# A nanobody against a Nitrospirota response regulatory domain

An isoleucine on a helix lies at the center of this site on the target, a response regulatory domain-containing protein from Nitrospirota. All structures and binding outcomes here come from computation, not measurement.

Target sequence: MAEKILVVDDELLILSVIEKALSKEGYKIIKARNMEEFIISLRQAPFNMLITDVYMDWNTADGIISEVKEVSPSIKVLCMSGSADKSKKYPFIEKPFKISDLRKKVRDILDELS

Starting nanobody: QVQLVETGGGLVQAGGSLRLSCAASGSTSRINYMGWFRQAPGKEREFVATIFWRSGRTYYADSVKGRFTISRDNGKNMVYLQMHSLKPEDTAIYYCAALARAPGNPNEYEYYWGQGTQVTVSS

Numbering runs sequentially along each chain, without an antibody scheme. The isoleucine is target I39, initially surrounded by binder Y33, F47, T50, F52 and Y59. Each trial makes replacements in the incumbent, the best nanobody so far.

## CDR3 and CDR2 across the target helices

Trial 1. In CDR3, E110 has no steady target contact and Y111 rests against target R43. What's the binding verdict on E110D with Y111I?

Prediction: Favorable, with much stronger binding, and both replacements carry forward. D110 forms a salt bridge with target R43, I111 packs against target I40 and R43, and binder Y109 also reaches R43. Binder Y59 loses its contact with target I39 and its hydrogen bond to target N59. Charge pairing and hydrophobic fit may both help, but neither replacement is isolated.

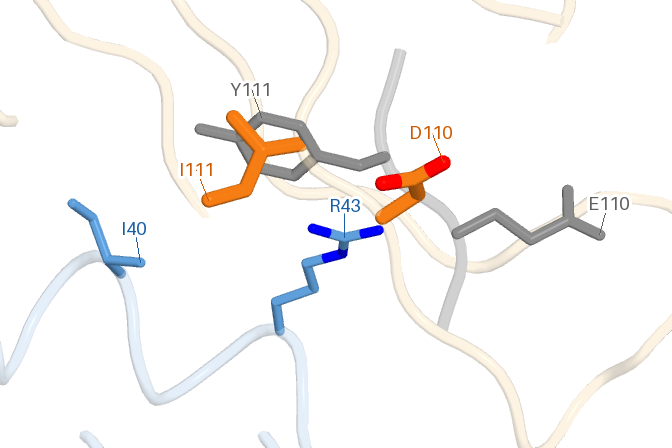
E110D and Y111I beside target I40 and R43, with old side chains gray, new ones orange and target residues blue. Each close-up shows one of several predicted models, with close polar atoms joined by dashes; the description keeps to bonds found in a majority of the models.

Trial 2. In CDR2, R57 grazes target D62, G63, S66 and E67, while Y59 lies against target M35, N59 and E67, hydrogen bonding to the last. Which binds more tightly, the incumbent or a variant with R57L and Y59R?

Prediction: The incumbent, by far. The variant cannot be placed reliably on the target. Losing the tyrosine's ring and hydrogen bond is one possible cause.

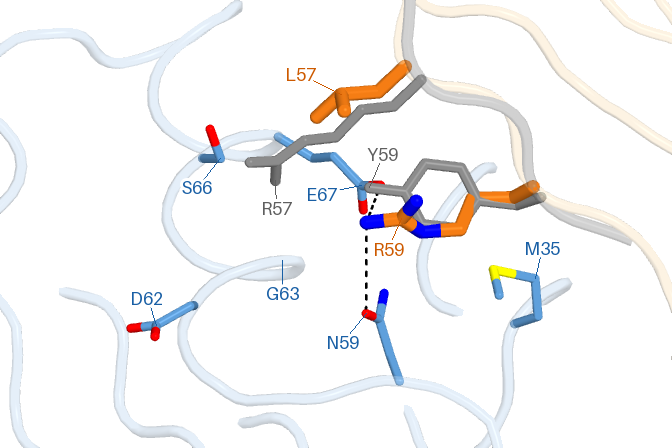
R57L and Y59R with target M35, N59, D62, G63, S66 and E67.

Trial 3. T50 in CDR2 sits against target I39. How would T50D change the interaction?

Prediction: It would weaken it greatly, leaving no dependable bound arrangement. Burying a negative charge against an isoleucine probably costs hydration with nothing in return.

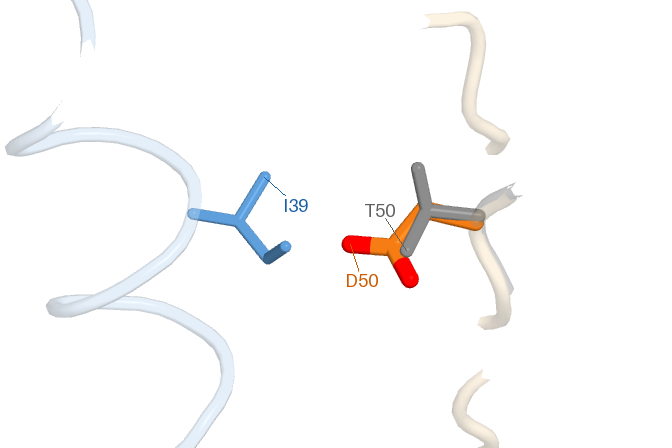
T50D near target I39, with the variant laid onto the earlier design's pose.

Trial 4. N107 in CDR3 only brushes target A45 and P46. What's the binding verdict on N107T?

Prediction: Indifferent, with no real change, so N107 stays. Threonine makes the same faint contacts, suggesting a peripheral position.

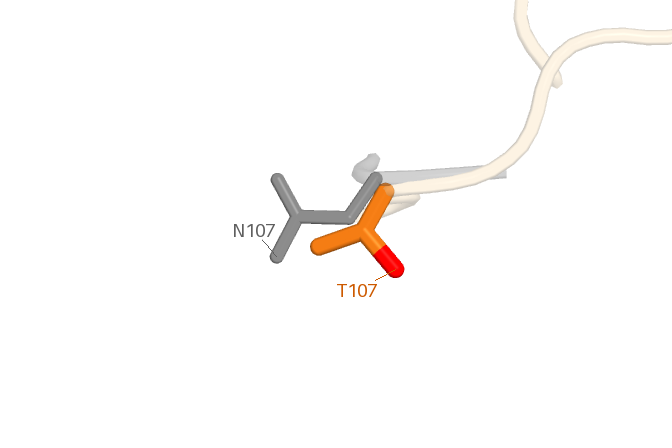
N107T, with no target residue close enough to be drawn.

Trial 5. Y109 in CDR3 lies against target R43, A45 and V71. Which binds more tightly, the Y109W variant or the incumbent?

Prediction: Neither; they look equivalent, and Y109 stays. Tryptophan keeps the same partners, although binder Y59 loses its hold on target E67. Either large aromatic side chain seems able to cover this patch.

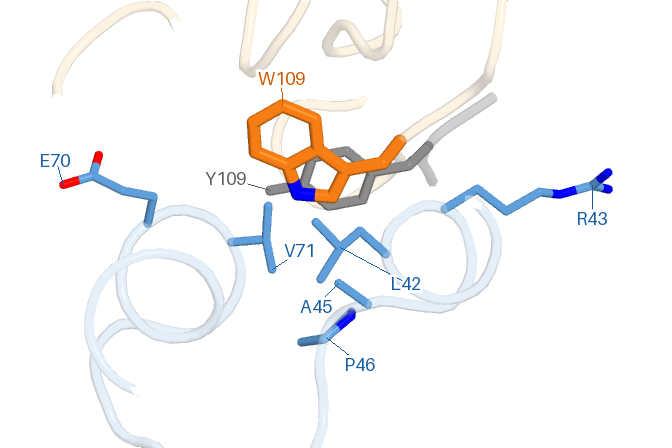
Y109W among target residues including R43, A45 and V71.

Trial 6. R57 in CDR2 skims target D62, G63, S66 and E67. How would R57L alone change the interaction?

Prediction: It would weaken it. Leucine retains only a glancing contact with target E67 and probably suits these polar, acidic surroundings poorly. The loss is smaller than in trial 2, suggesting that Y59R adds harm there.

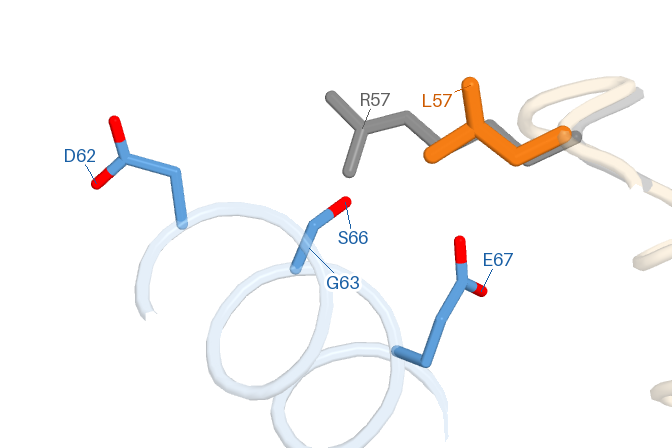
R57L with target D62, G63, S66 and E67.

## CDR1 and the central isoleucine

Trial 7. N32 in CDR1 touches target V71. What's the binding verdict on N32V?

Prediction: Favorable, with stronger binding, and V32 joins the incumbent. It meets the same target valine, plausibly a better match for a hydrocarbon side chain than for a polar amide. The gain comes despite binder Y33 losing contact with target L42, and binder Y59 with target N59.

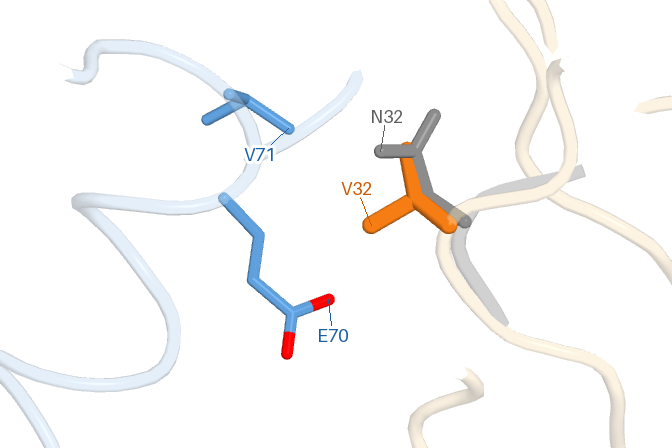
N32V beside target E70 and V71.

Trial 8. In CDR1, V32 contacts target V71, while Y33 rests on target I39 and hydrogen bonds to its backbone. Which binds more tightly, the incumbent or a variant with V32R and Y33L?

Prediction: The incumbent, by a wide margin. R32 merely grazes target E70 and V71, and L33 touches I39 without the hydrogen bond. Binder F37 and F52 also lose target I40 and I39, respectively. The hydrophobic center appears to loosen, and either replacement could contribute.

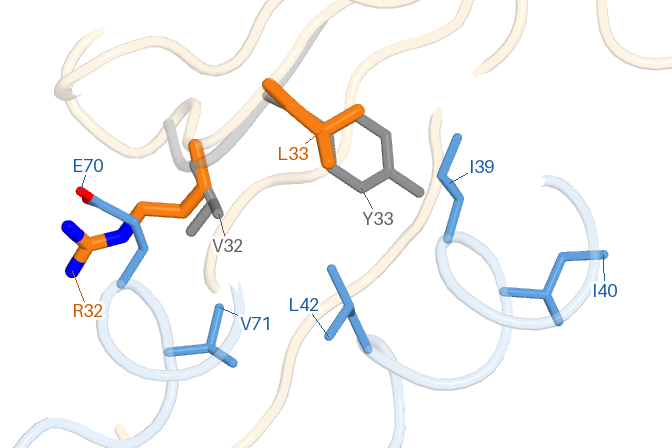
V32R and Y33L with target I39, I40, L42, E70 and V71.

Trial 9. Binder Y33 holds target I39 through both packing and a backbone hydrogen bond. How would Y33M change the interaction?

Prediction: It would weaken it. Methionine still touches I39 but has no hydroxyl to make the bond. Binder F37 shifts from target I40 to E36, and binder F52 loses I39. Hydrophobic bulk alone seems insufficient here.

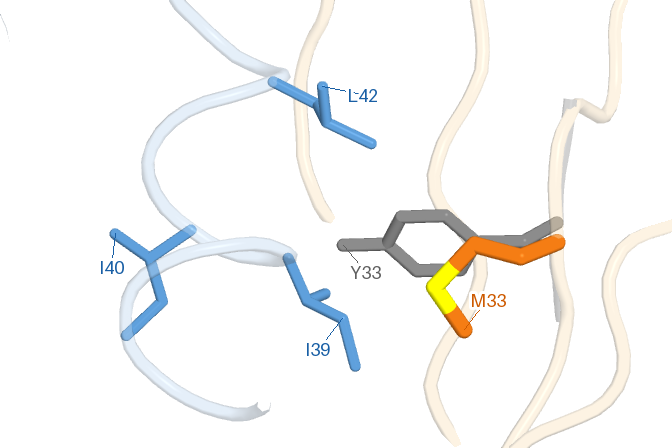
Y33M beside target I39, I40 and L42.

## The acidic patch and the CDR3 flank

Trial 10. R57 in CDR2 now makes only faint contact with target G63 and E67. What's the binding verdict on R57N?

Prediction: Favorable, with stronger binding, so N57 carries forward. It hydrogen bonds to target E67, and framework residue F37 gains contact with target E36 and I39. A short, well-placed donor apparently serves better than a loosely engaged arginine or a nonpolar leucine.

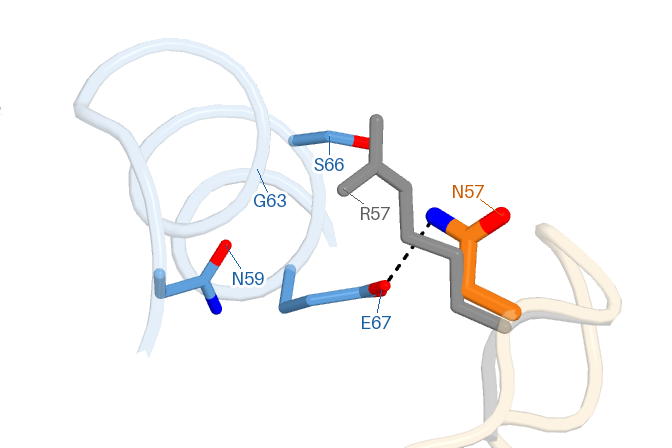
R57N with target N59, G63, S66 and E67.

Trial 11. N105 in CDR3 has no lasting contact with the target. Which binds more tightly, the N105S variant or the incumbent?

Prediction: Neither stands out, and N105 stays. Serine finds no steady partner either, which probably explains the tie.

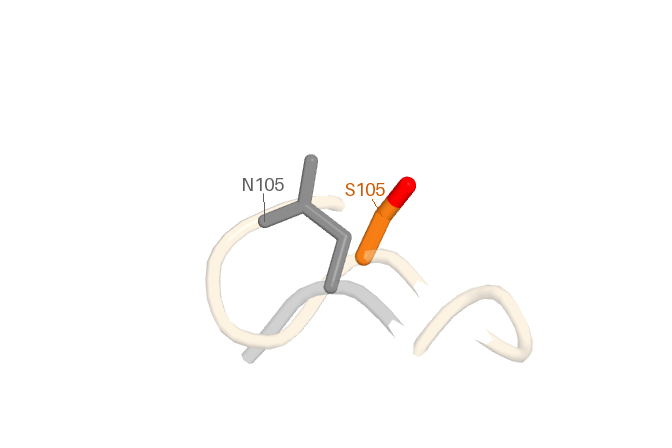
N105S, with no target residue near enough to show.

Trial 12. Y109 in CDR3 spans target R43, A45 and V71. How would Y109T change the interaction?

Prediction: It would weaken it sharply. Threonine keeps target V71 and hydrogen bonds to the R43 backbone, but loses A45. Although binder Y59 gains contacts, binder Y33 loses its bond to the target I39 backbone, and binder F37 loses target E36 and I39. Since tryptophan is tolerated, a broad ring here may help seat the whole nanobody.

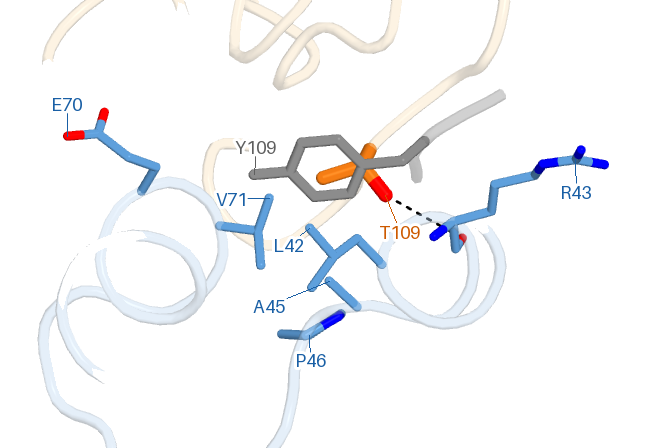
Y109T among target residues including R43, A45 and V71.

Trial 13. I111 in CDR3 nestles against target I40 and R43. What's the binding verdict on I111M?

Prediction: Unfavorable, with weaker binding. Like the original tyrosine, methionine meets R43 but misses I40. Binder F37 loses target E36 and I39, and binder F47 loses its backbone hydrogen bond to E36. Compact, branched isoleucine probably fits this spot better than a flexible chain.

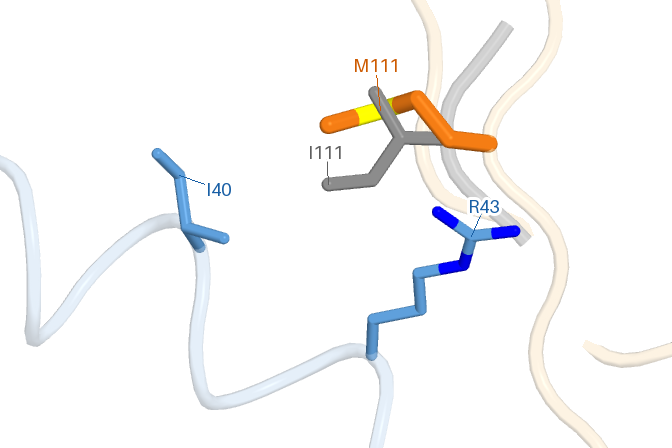
I111M beside target I40 and R43.

Trial 14. Binder N107 still lightly touches target A45 and P46. With V32 and N57 now in place, which binds more tightly, the N107T variant or the incumbent?

Prediction: Neither; again they look equivalent, and N107 stays. Threonine's contacts with A45 and P46 remain marginal, probably too slight to matter.

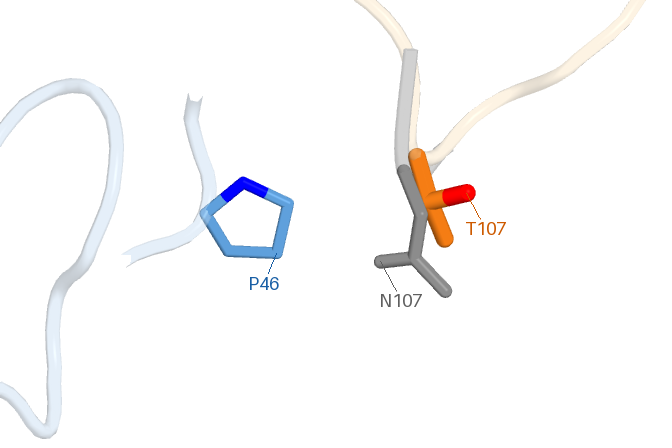
N107T near target P46.

## From the CDR2 rim to the center

Trial 15. R54 in CDR2 lies against target E70 and forms a salt bridge with it, while binder N107 skims target A45 and P46. How would R54N with N107M change the interaction?

Prediction: It likely wouldn't change it, and neither replacement is kept. N54 touches and hydrogen bonds to target E70, and M107 settles against target P46. The hydrogen bond may stand in for the salt bridge, though opposing effects could also cancel.

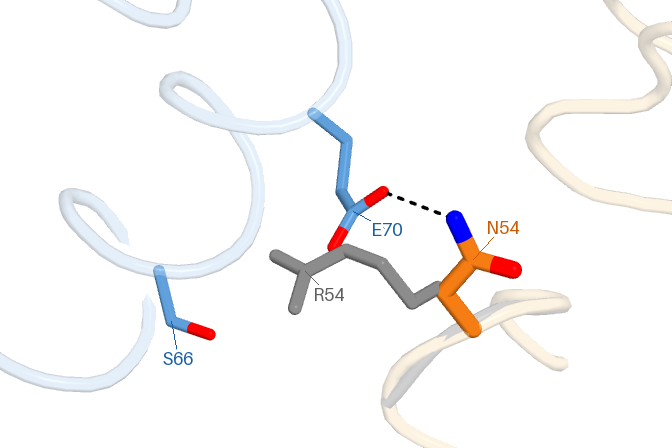
R54N beside target S66 and E70.

Trial 16. Binder R54 pairs its positive charge with target E70. What's the binding verdict on R54S?

Prediction: Indifferent, with no real change, so R54 stays. Serine also contacts E70 and hydrogen bonds to it, suggesting that a neutral polar partner is enough.

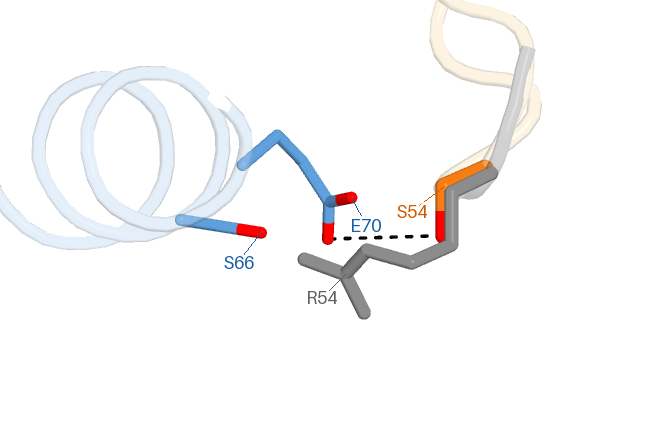
R54S beside target S66 and E70.

Trial 17. S55 in CDR2 hydrogen bonds to target E67. Which binds more tightly, the S55W variant or the incumbent?

Prediction: The incumbent, by a long way. No trustworthy placement emerges for the variant. Tryptophan removes the hydroxyl and probably crowds the loop where it gathers around E67.

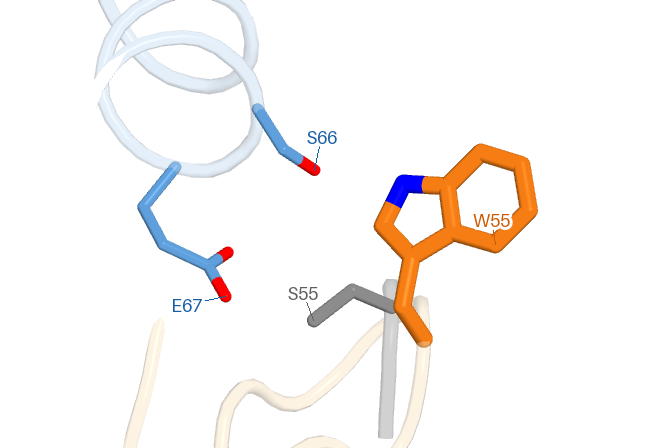
S55W near target S66 and E67, with the variant laid onto the earlier design's pose.

Trial 18. Y33 in CDR1 contacts target I39 and L42 and hydrogen bonds to the I39 backbone. How would Y33L alone change the interaction?

Prediction: It would weaken it. Leucine keeps only the packing against I39. Binder F37 loses target I40, binder F52 loses I39, and binder F47 loses its backbone bond to target E36. As with methionine, the missing ring and hydroxyl are the likely cause. The larger loss in trial 8 suggests that V32R also hurts, although the incumbent differs there.

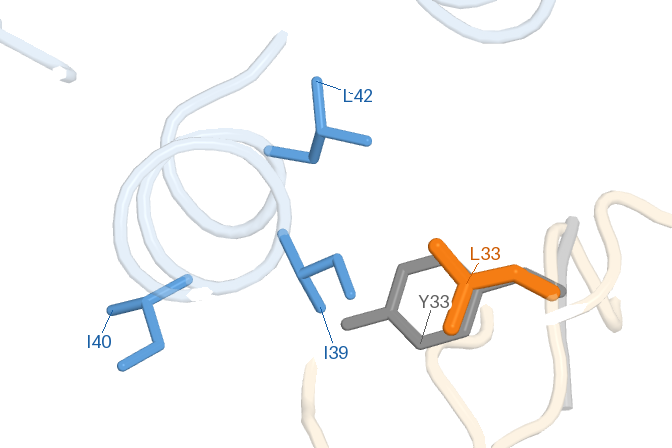
Y33L beside target I39, I40 and L42.

## The whole interface

The best design carries N32V, R57N, E110D and Y111I. Its interface is modelled with confidence, and it is predicted to bind far more strongly than the starting nanobody.

Final sequence: QVQLVETGGGLVQAGGSLRLSCAASGSTSRIVYMGWFRQAPGKEREFVATIFWRSGNTYYADSVKGRFTISRDNGKNMVYLQMHSLKPEDTAIYYCAALARAPGNPNEYDIYWGQGTQVTVSS

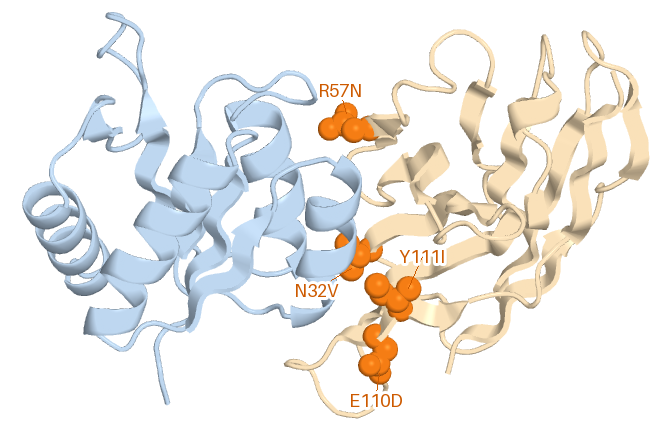
The final complex, with the target pale blue, the binder pale orange and side chains that differ from the start as orange spheres.

What does this target want from a binder? The predictions favor hydrophobic coverage of the helix bearing target I39, I40, L42 and R43. Binder F37, F47, F52 and L99 supply much of it, though none is varied here. Position 33 does best with tyrosine, which adds a bond to the target backbone, 109 with a large aromatic ring, 111 with isoleucine, and 32 with valine against target V71. The value of binder D110 is uncertain, since it is never tested alone and its salt bridge is not among the final contacts.

Around target E67, the predictions favor hydrogen bond donors: small S55 and N57 alongside aromatic Y59. Binder positions 54, 105 and 107 tolerate the replacements tried without a predicted gain. The predictions argue against a charge at binder position 50 and probably 32, bulk at 55, leucine at 57, methionine at 111, and giving up the rings at 33, 109 and probably 59.